Substitutions in a minibinder against NADH-dependent flavin reductase

Target, NADH-dependent flavin reductase: MTEAPATTKNIDPRELRNAFGKFATGVTVVTCRTPDGTPHGATVNAFTAVSLDPPLAQVTLIRGNKASQYLEDQPFAINIMAEDQLDLCLNFAGKPMAAPPEWRSDEGIPVLCGNAATIECKPWRIYDGGDHIIVIGEVTDIEVTDANPLLFFSGKFRELGPHCEGSPWEASGDALAFGWFEGSTSFKSF

Starting binder, 65 residues: SIKEEIWESFLRYLEANGGPEDADINYMEVFELMDSDISDEEMAAALEEYPDDFEAFMRALRSLL

Backbone model:
């Protein structure tokens, strides 16, 4: 009897990163307080909506990252960055801005000003993700603004482009229903 | 600062490799190491060991995590 050898394909990390880069994302800064009460932020794009009931969001952080050590036991915020906040994203990655970051308040969960959206969380669960951890937060408050998001695609920061031509919502030349769509149409994306 | 030197080295790496769309290492990979417990001394030693090979420098830093 001949046993077939087990084969394991070894995935090239460069090819894997390139494949992941084809999935366009926003950019977040995850903010919390250090043990001495100082605001801390980490720029990541590995954000996912998880659940509406209970309301859950996730970020994925590399092990040994300072932010990953702070998120287990305390509230934190996921700042969804606006297209004009690239300097803030770089600031939390060690390229300081000329002016310090503007915080919403000096108390409570640190939240940046000017975000496209803000998701405030308390800790829910942390899961093993190999060389990363998966941090799930239970959403306790949100704020959404009209600002366009900062995007990340194929290794480059990008602005939001025009919406797709010929979408069903734009196909009608007689669309007085545009106001009707806003009042009657609520797509549940997630 | 060592983080400024690393940023300068990264930007040179991007320029040499056709910009951020074509390089194998992107901003987010650098960001996550910049928010790490790796000390300034360890970062400086790794950069001194691999002054012209940013990919090797990044692998060296990841091995410290």
């Amino acid at each position: 009897m001949t046993e077939a050898p087990a084969t394991t394909k070894n995935i090239d990390p460069r090819e894997l990163r390139n494949a992941f880069g084809k999935f366009a994302t926003g950019v977040t800064v995850v903010t919390c307080r250090t043990p001495d009460g100082t605001p801390h932020g980490a720029t990541v794009n590995a954000f996912t909506a998880v659940s509406l009931d209970p309301p859950l969001a996730q970020v994925t952080l590399i092990r040994g990252n300072k932010a990953s050590q702070y998120l287990e036991d305390q509230p934190f915020a996921i700042n969804i960055m606006a297209e004009d906040q690239l300097d803030l994203c770089l600031n939390f990655a060690g390229k300081p801005m000329a002016a310090p970051p503007e915080w919403r308040s000096d108390e409570g969960i640190p939240v940046l000003c000017g975000n496209a959206a803000t998701i405030e969380c308390k800790p829910w669960r942390i899961y093993d993700g190999g060389d990363h951890i998966i941090v799930i937060g239970e959403v306790t408050d949100i704020e959404v603004t009209d600002a366009n998001p900062l995007l990340f695609f194929s290794g480059k920061f990008r602005e939001l482009g025009p919406h797709c031509e010929g979408s069903p919502w734009e196909a009608s030349g007689d669309a007085l229903a545009f106001g009707w769509f806003e009042g009657s149409t609520s797509f549940k994306s997630f | 600062s060592i983080k400024e030197e690393i940023w300068e080295s990264f930007l040179r790496y991007l320029e040499a490799n056709g910009g951020p769309e074509d390089a194998d290492i992107n901003y987010m990979e650098v960001f996550e190491l910049m928010d790490s417990d790796i000390s300034d001394e360890e970062m400086a030693a790794a950069l001194e060991e691999y002054p012209d090979d940013f990919e090797a420098f990044m692998r060296a830093l990841r091995s410290l995590l």

The site includes the target's G41–N45 segment, I62 and G64–K66, the helix and loop around L90–P96, and F152 with G155–R158. Target R17 and H132 also contribute. The binder meets this surface with its first two helices and nearby loops. All structures and binding effects here are computed predictions, not experimental measurements.

1. What does F31I, in the binder's second helix, do to the starting design? Result: It is expected to enhance affinity. Isoleucine keeps phenylalanine's contacts with target T43, L90 and A93, though not F157. Elsewhere, binder E4, N26 and D35 gain packing against target P96, G155 and A42, respectively, while binder M28 and D35 give up some other contacts. A smaller hydrophobic side chain may let the helix settle more comfortably. This variant becomes the current lead.

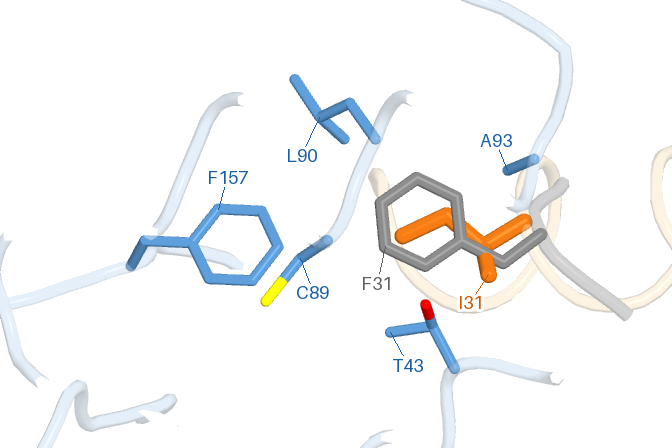
F31I beside target T43, C89, L90, A93 and F157, with the old side chain gray, the new one orange and target residues blue. Each close-up shows one of several predicted models, with close polar atoms joined by dashes; only those that persist from model to model count as bonds in the text.

2. How does L11E, in the first helix, compare with the current lead? Result: Predicted affinity is about the same. Leucine only grazes target K95, whereas glutamate forms a salt bridge with it. Binder D35 meanwhile loses a backbone hydrogen bond to target N65, which may offset any benefit. The lead keeps L11.

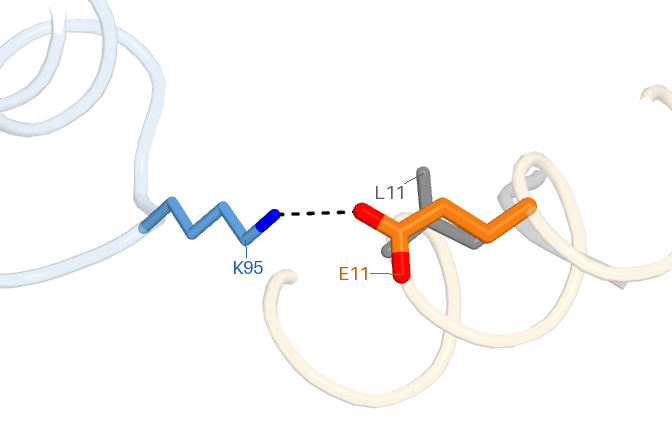
L11E with target K95.

3. What follows from shortening a second-helix acid with E29D? Result: Little change in affinity is expected. Aspartate retains the salt bridge to target R17 but no longer packs against it. Binder D24 gains a backbone hydrogen bond to that arginine, and binder M28 reaches target V27. Side-chain length seems to matter little here, and E29 stays.

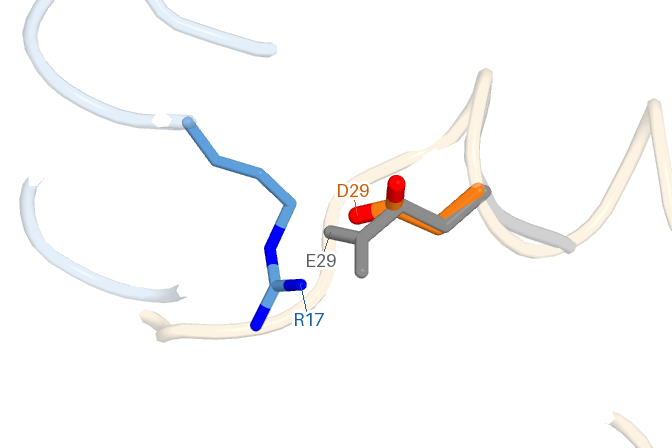
E29D with target R17.

4. How does D35Q, farther along that helix, fare? Result: This substitution is expected to enhance affinity. Aspartate hydrogen-bonds to target H40 and N65 and rests against A42. Glutamine trades those bonds for one to the backbone of target T43 and packs against A42, T43 and A93, while the main-chain bond to target K66 persists. The longer, neutral amide probably suits these small, uncharged residues better. Q35 joins the lead.

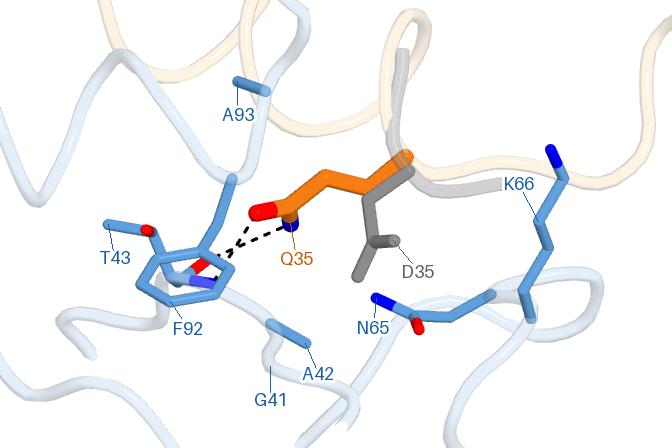
D35Q among target G41, A42, T43, N65, K66, F92 and A93.

5. What happens when D24G removes a side chain from the loop between the first two helices? Result: Affinity is expected to stay roughly level. Aspartate packs against target R14 and forms a salt bridge with it, while glycine hardly reaches it. That ion pair appears to contribute little. The lead is unchanged.

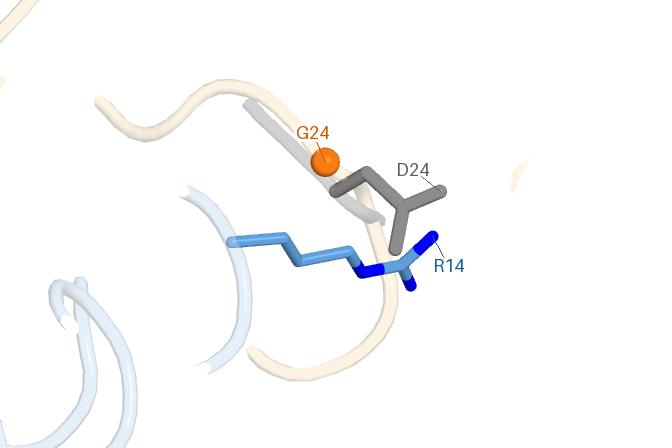
D24G with target R14.

6. What is the joint effect of N26H and D37Y, in the loops flanking the second helix? Result: The pair is expected to reduce affinity sharply. In the lead, binder N26 lies against target G155, and binder D37 touches target G64 and shares a main-chain hydrogen bond with it. The variant cannot be placed reliably on the target, so its contacts are unknown. Rings may be hard to fit so near the target's backbone, but neither substitution can be blamed individually. Both are dropped.

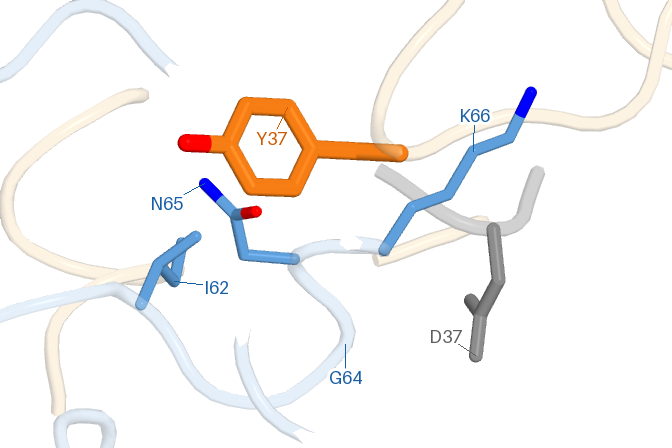
D37Y, laid onto the earlier design's pose, with target I62, G64, N65 and K66.

7. How does the neutral amide of E29Q compare with glutamate? Result: The two are about equal in predicted affinity. Glutamine still rests against target R17 but loses the salt bridge, and binder R62 no longer holds its like charge near that arginine. Together with trial 3, this suggests that neither the charge nor the length of binder E29 is essential. The lead retains E29.

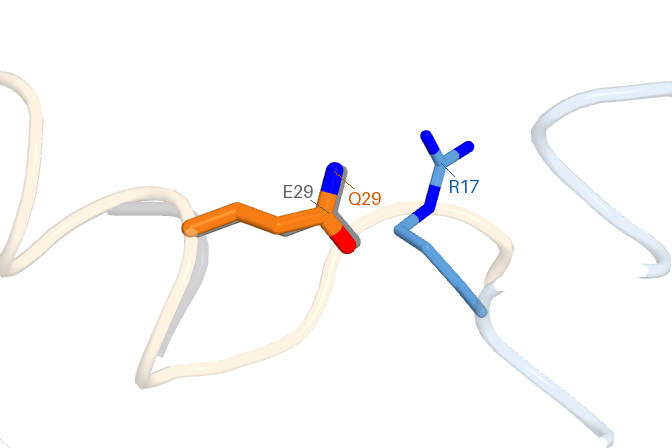
E29Q with target R17.

8. What does I31Y do in the second helix? Result: It is expected to reduce affinity greatly. Isoleucine sits against target T43, L90 and A93, whereas the tyrosine variant has no dependable modelled placement. Since phenylalanine could be accommodated, the likely difficulty is the added hydroxyl, which lengthens an already bulky ring and brings polarity to a largely nonpolar patch. I31 stays.

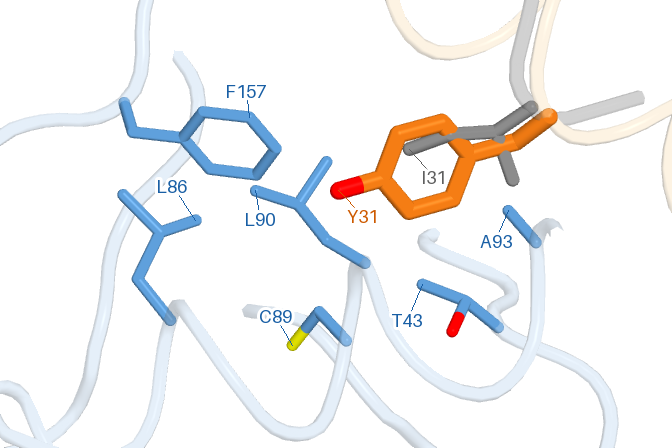
I31Y among target T43, L86, C89, L90, A93 and F157.

9. How does the design respond to W7S in the first helix? Result: A large reduction in affinity is expected. Tryptophan packs against target L90 and K95 and hydrogen-bonds to the backbone of A93. Serine merely brushes target G94 and K95. Binder I31 also loses contact with target L90, and binder Q35 with target A93, so the indole may help seat the second helix too. The lead keeps W7.

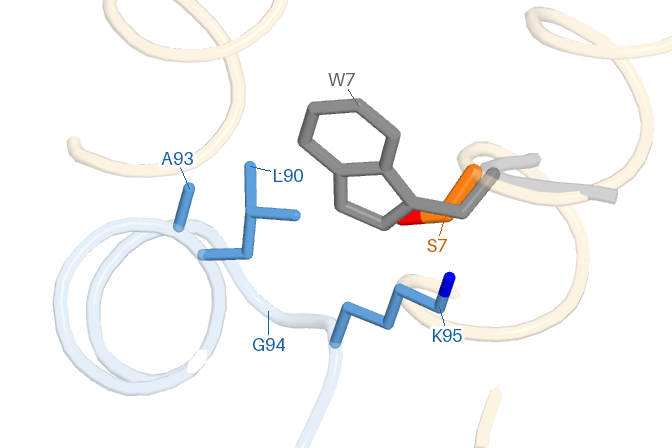
W7S with target L90, A93, G94 and K95.

10. What comes of M34F in the second helix? Result: Phenylalanine is expected to enhance affinity. Both side chains contact target A93, so the differences lie elsewhere. Binder W7 adds packing against target A93 and G94, and binder A23 gains a backbone hydrogen bond to target K156. Binder P20 and E21 stop packing against that lysine, as does binder D24 against target R14. The rigid ring may favor a somewhat different seating. F34 is carried forward.

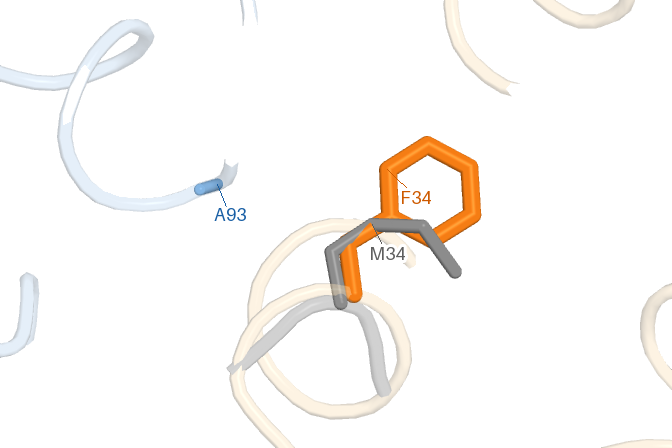
M34F with target A93.

11. What if N26D puts a charge just before the second helix? Result: Predicted affinity hardly moves. Aspartate, like asparagine in the current lead, contacts target R17 and G155, although binder E32 loses its packing against target I62. The similar size and polarity of the two residues may explain the tolerance. N26 remains.

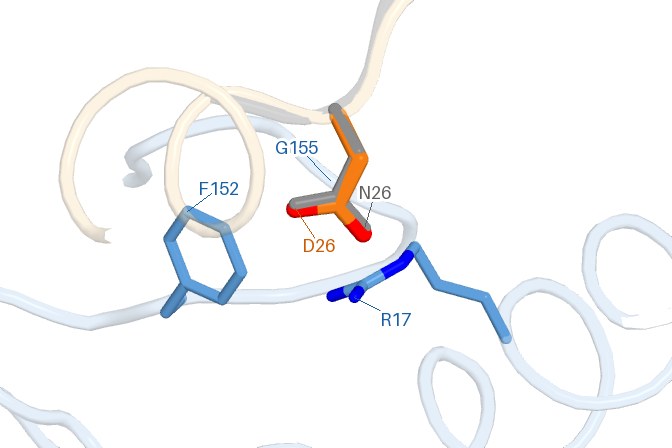
N26D with target R17, F152 and G155.

12. How does W7L, an aliphatic replacement in the first helix, perform? Result: It is expected to reduce affinity substantially. Tryptophan now touches target L90, A93, G94 and K95. Leucine retains only K95, and its side chain cannot hydrogen-bond to the A93 backbone. Binder K3, E4 and Q35 lose contacts as well. With trial 9, this suggests a need for the indole's breadth, its hydrogen-bond donor, or both. W7 stays.

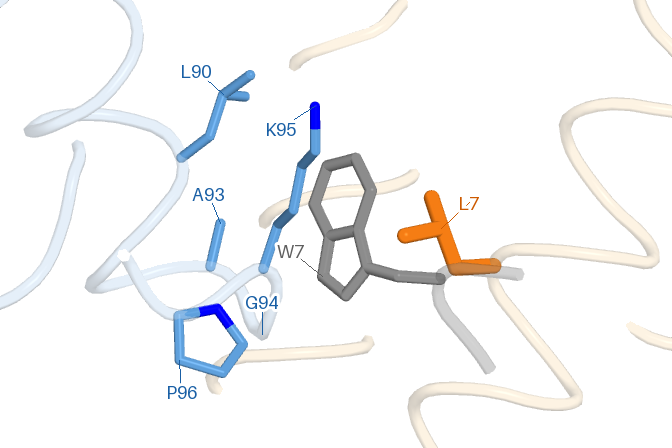
W7L with target L90, A93, G94, K95 and P96.

13. What do K3M, in the first helix, and D22E, in the following loop, do together? Result: They are expected to enhance affinity. Methionine preserves lysine's contact with target G94 without placing a positive charge near target K66. Binder D22 has no consistent contact, and E22 only skims target K156. Neighboring binder E21 gains a backbone hydrogen bond to target K156 and a salt bridge to R158, while binder W7 and Y27 shed some packing. Reduced repulsion or a better-placed loop could be responsible, and the trial does not separate them. Both substitutions enter the lead.

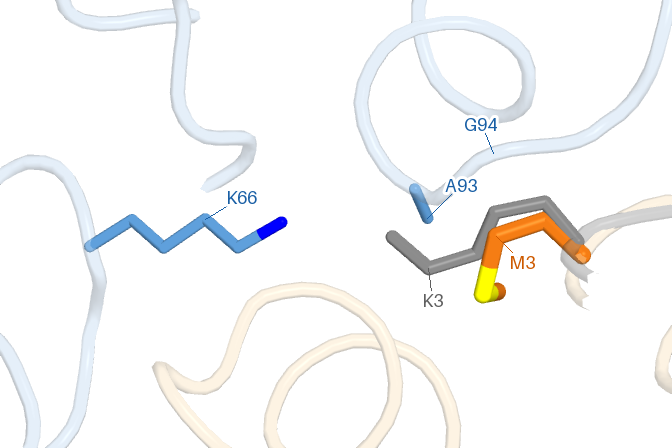
K3M with target K66, A93 and G94.

14. What is the effect of I25V in the same loop? Result: Affinity is expected to be essentially unchanged. Either side chain makes only glancing contact with target G155 and K156, so removing a carbon probably alters little at the interface. The lead keeps I25.

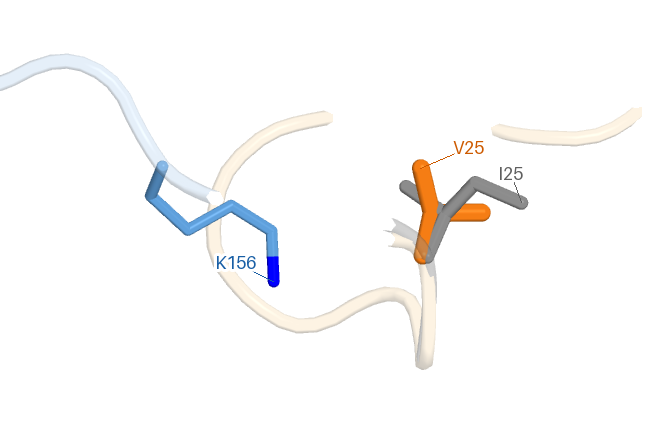
I25V with target K156.

15. How does Y27F, at the start of the second helix, turn out? Result: Removing the hydroxyl is expected to reduce affinity markedly. Tyrosine lies against target K156 and F157, with its backbone hydrogen-bonded to that of G155. Phenylalanine contacts target F152 and F157 and lacks this bond. Because the bond joins main-chain atoms, the hydroxyl may act indirectly by positioning the residue, though the contacts do not show how. Y27 is retained.

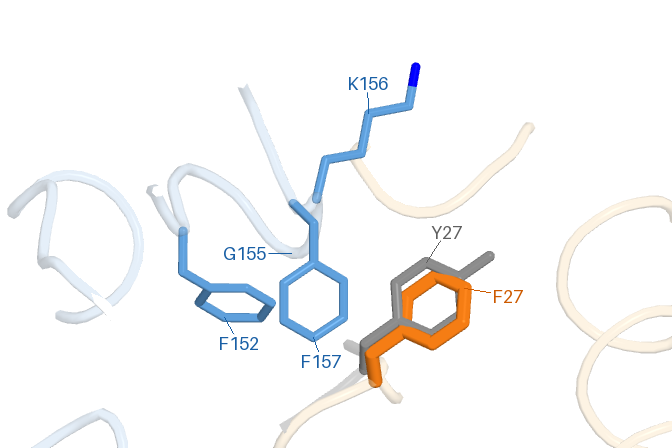
Y27F with target F152, G155, K156 and F157.

16. What does N26L do one residue earlier? Result: Leucine is expected to reduce affinity steeply. It touches target G155 as asparagine does, but backbone hydrogen bonds vanish from binder E21 and A23 to target K156, and from binder Y27 to target G155. Extra packing by binder W7 and Y27 does not compensate. Given that aspartate is tolerated, a short polar side chain may cap the helix and shape the loop. The lead keeps N26.

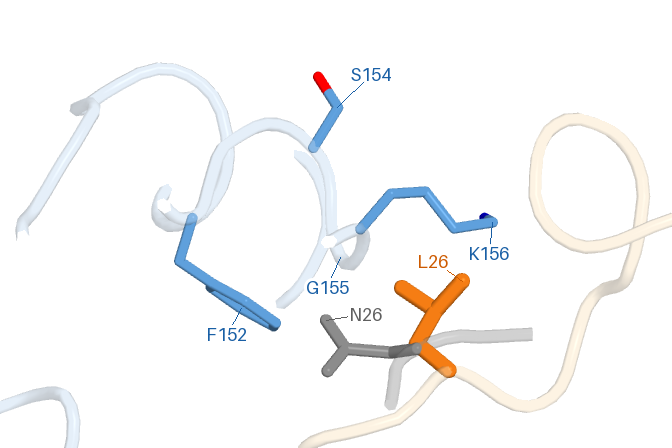
N26L with target F152, S154, G155 and K156.

The best design overall carries K3M, D22E, F31I, M34F and D35Q. Together they are expected to enhance affinity greatly over the start, and the interface is predicted with confidence.

Final binder: SIMEEIWESFLRYLEANGGPEEADINYMEVIELFQSDISDEEMAAALEEYPDDFEAFMRALRSLL

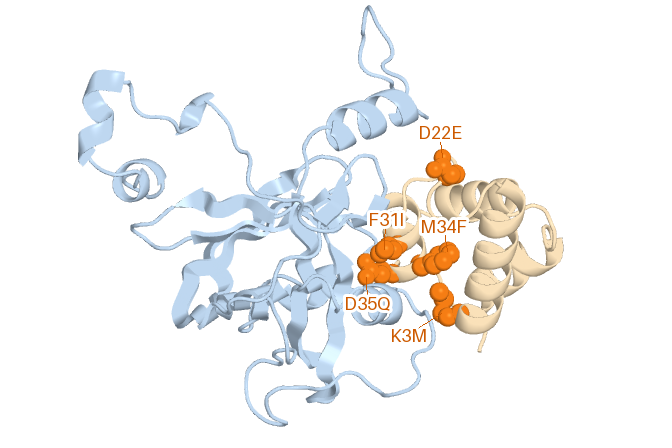
The final complex, with the target pale blue, the binder pale orange and side chains that differ from the start as orange spheres.

Against this target, the predictions favor close packing around target T43 and L90–K95. On the binder, that means tryptophan at 7, a compact hydrophobic isoleucine at 31, phenylalanine at 34 and a neutral glutamine at 35 that reaches the target's backbone. Along target G155–R158, they favor tyrosine at binder position 27 and asparagine or aspartate at 26, with the nearby backbone hydrogen bonds intact. Binder M3 and E22 are supported only as a pair, while binder M28 and E32 contact the target but are untested.

Adding or removing salt bridges at binder positions 11, 24 and 29 makes little predicted difference. The binder changes to avoid, according to the predictions, are serine or leucine at 7, leucine at 26, phenylalanine at 27, tyrosine at 31, and N26H combined with D37Y.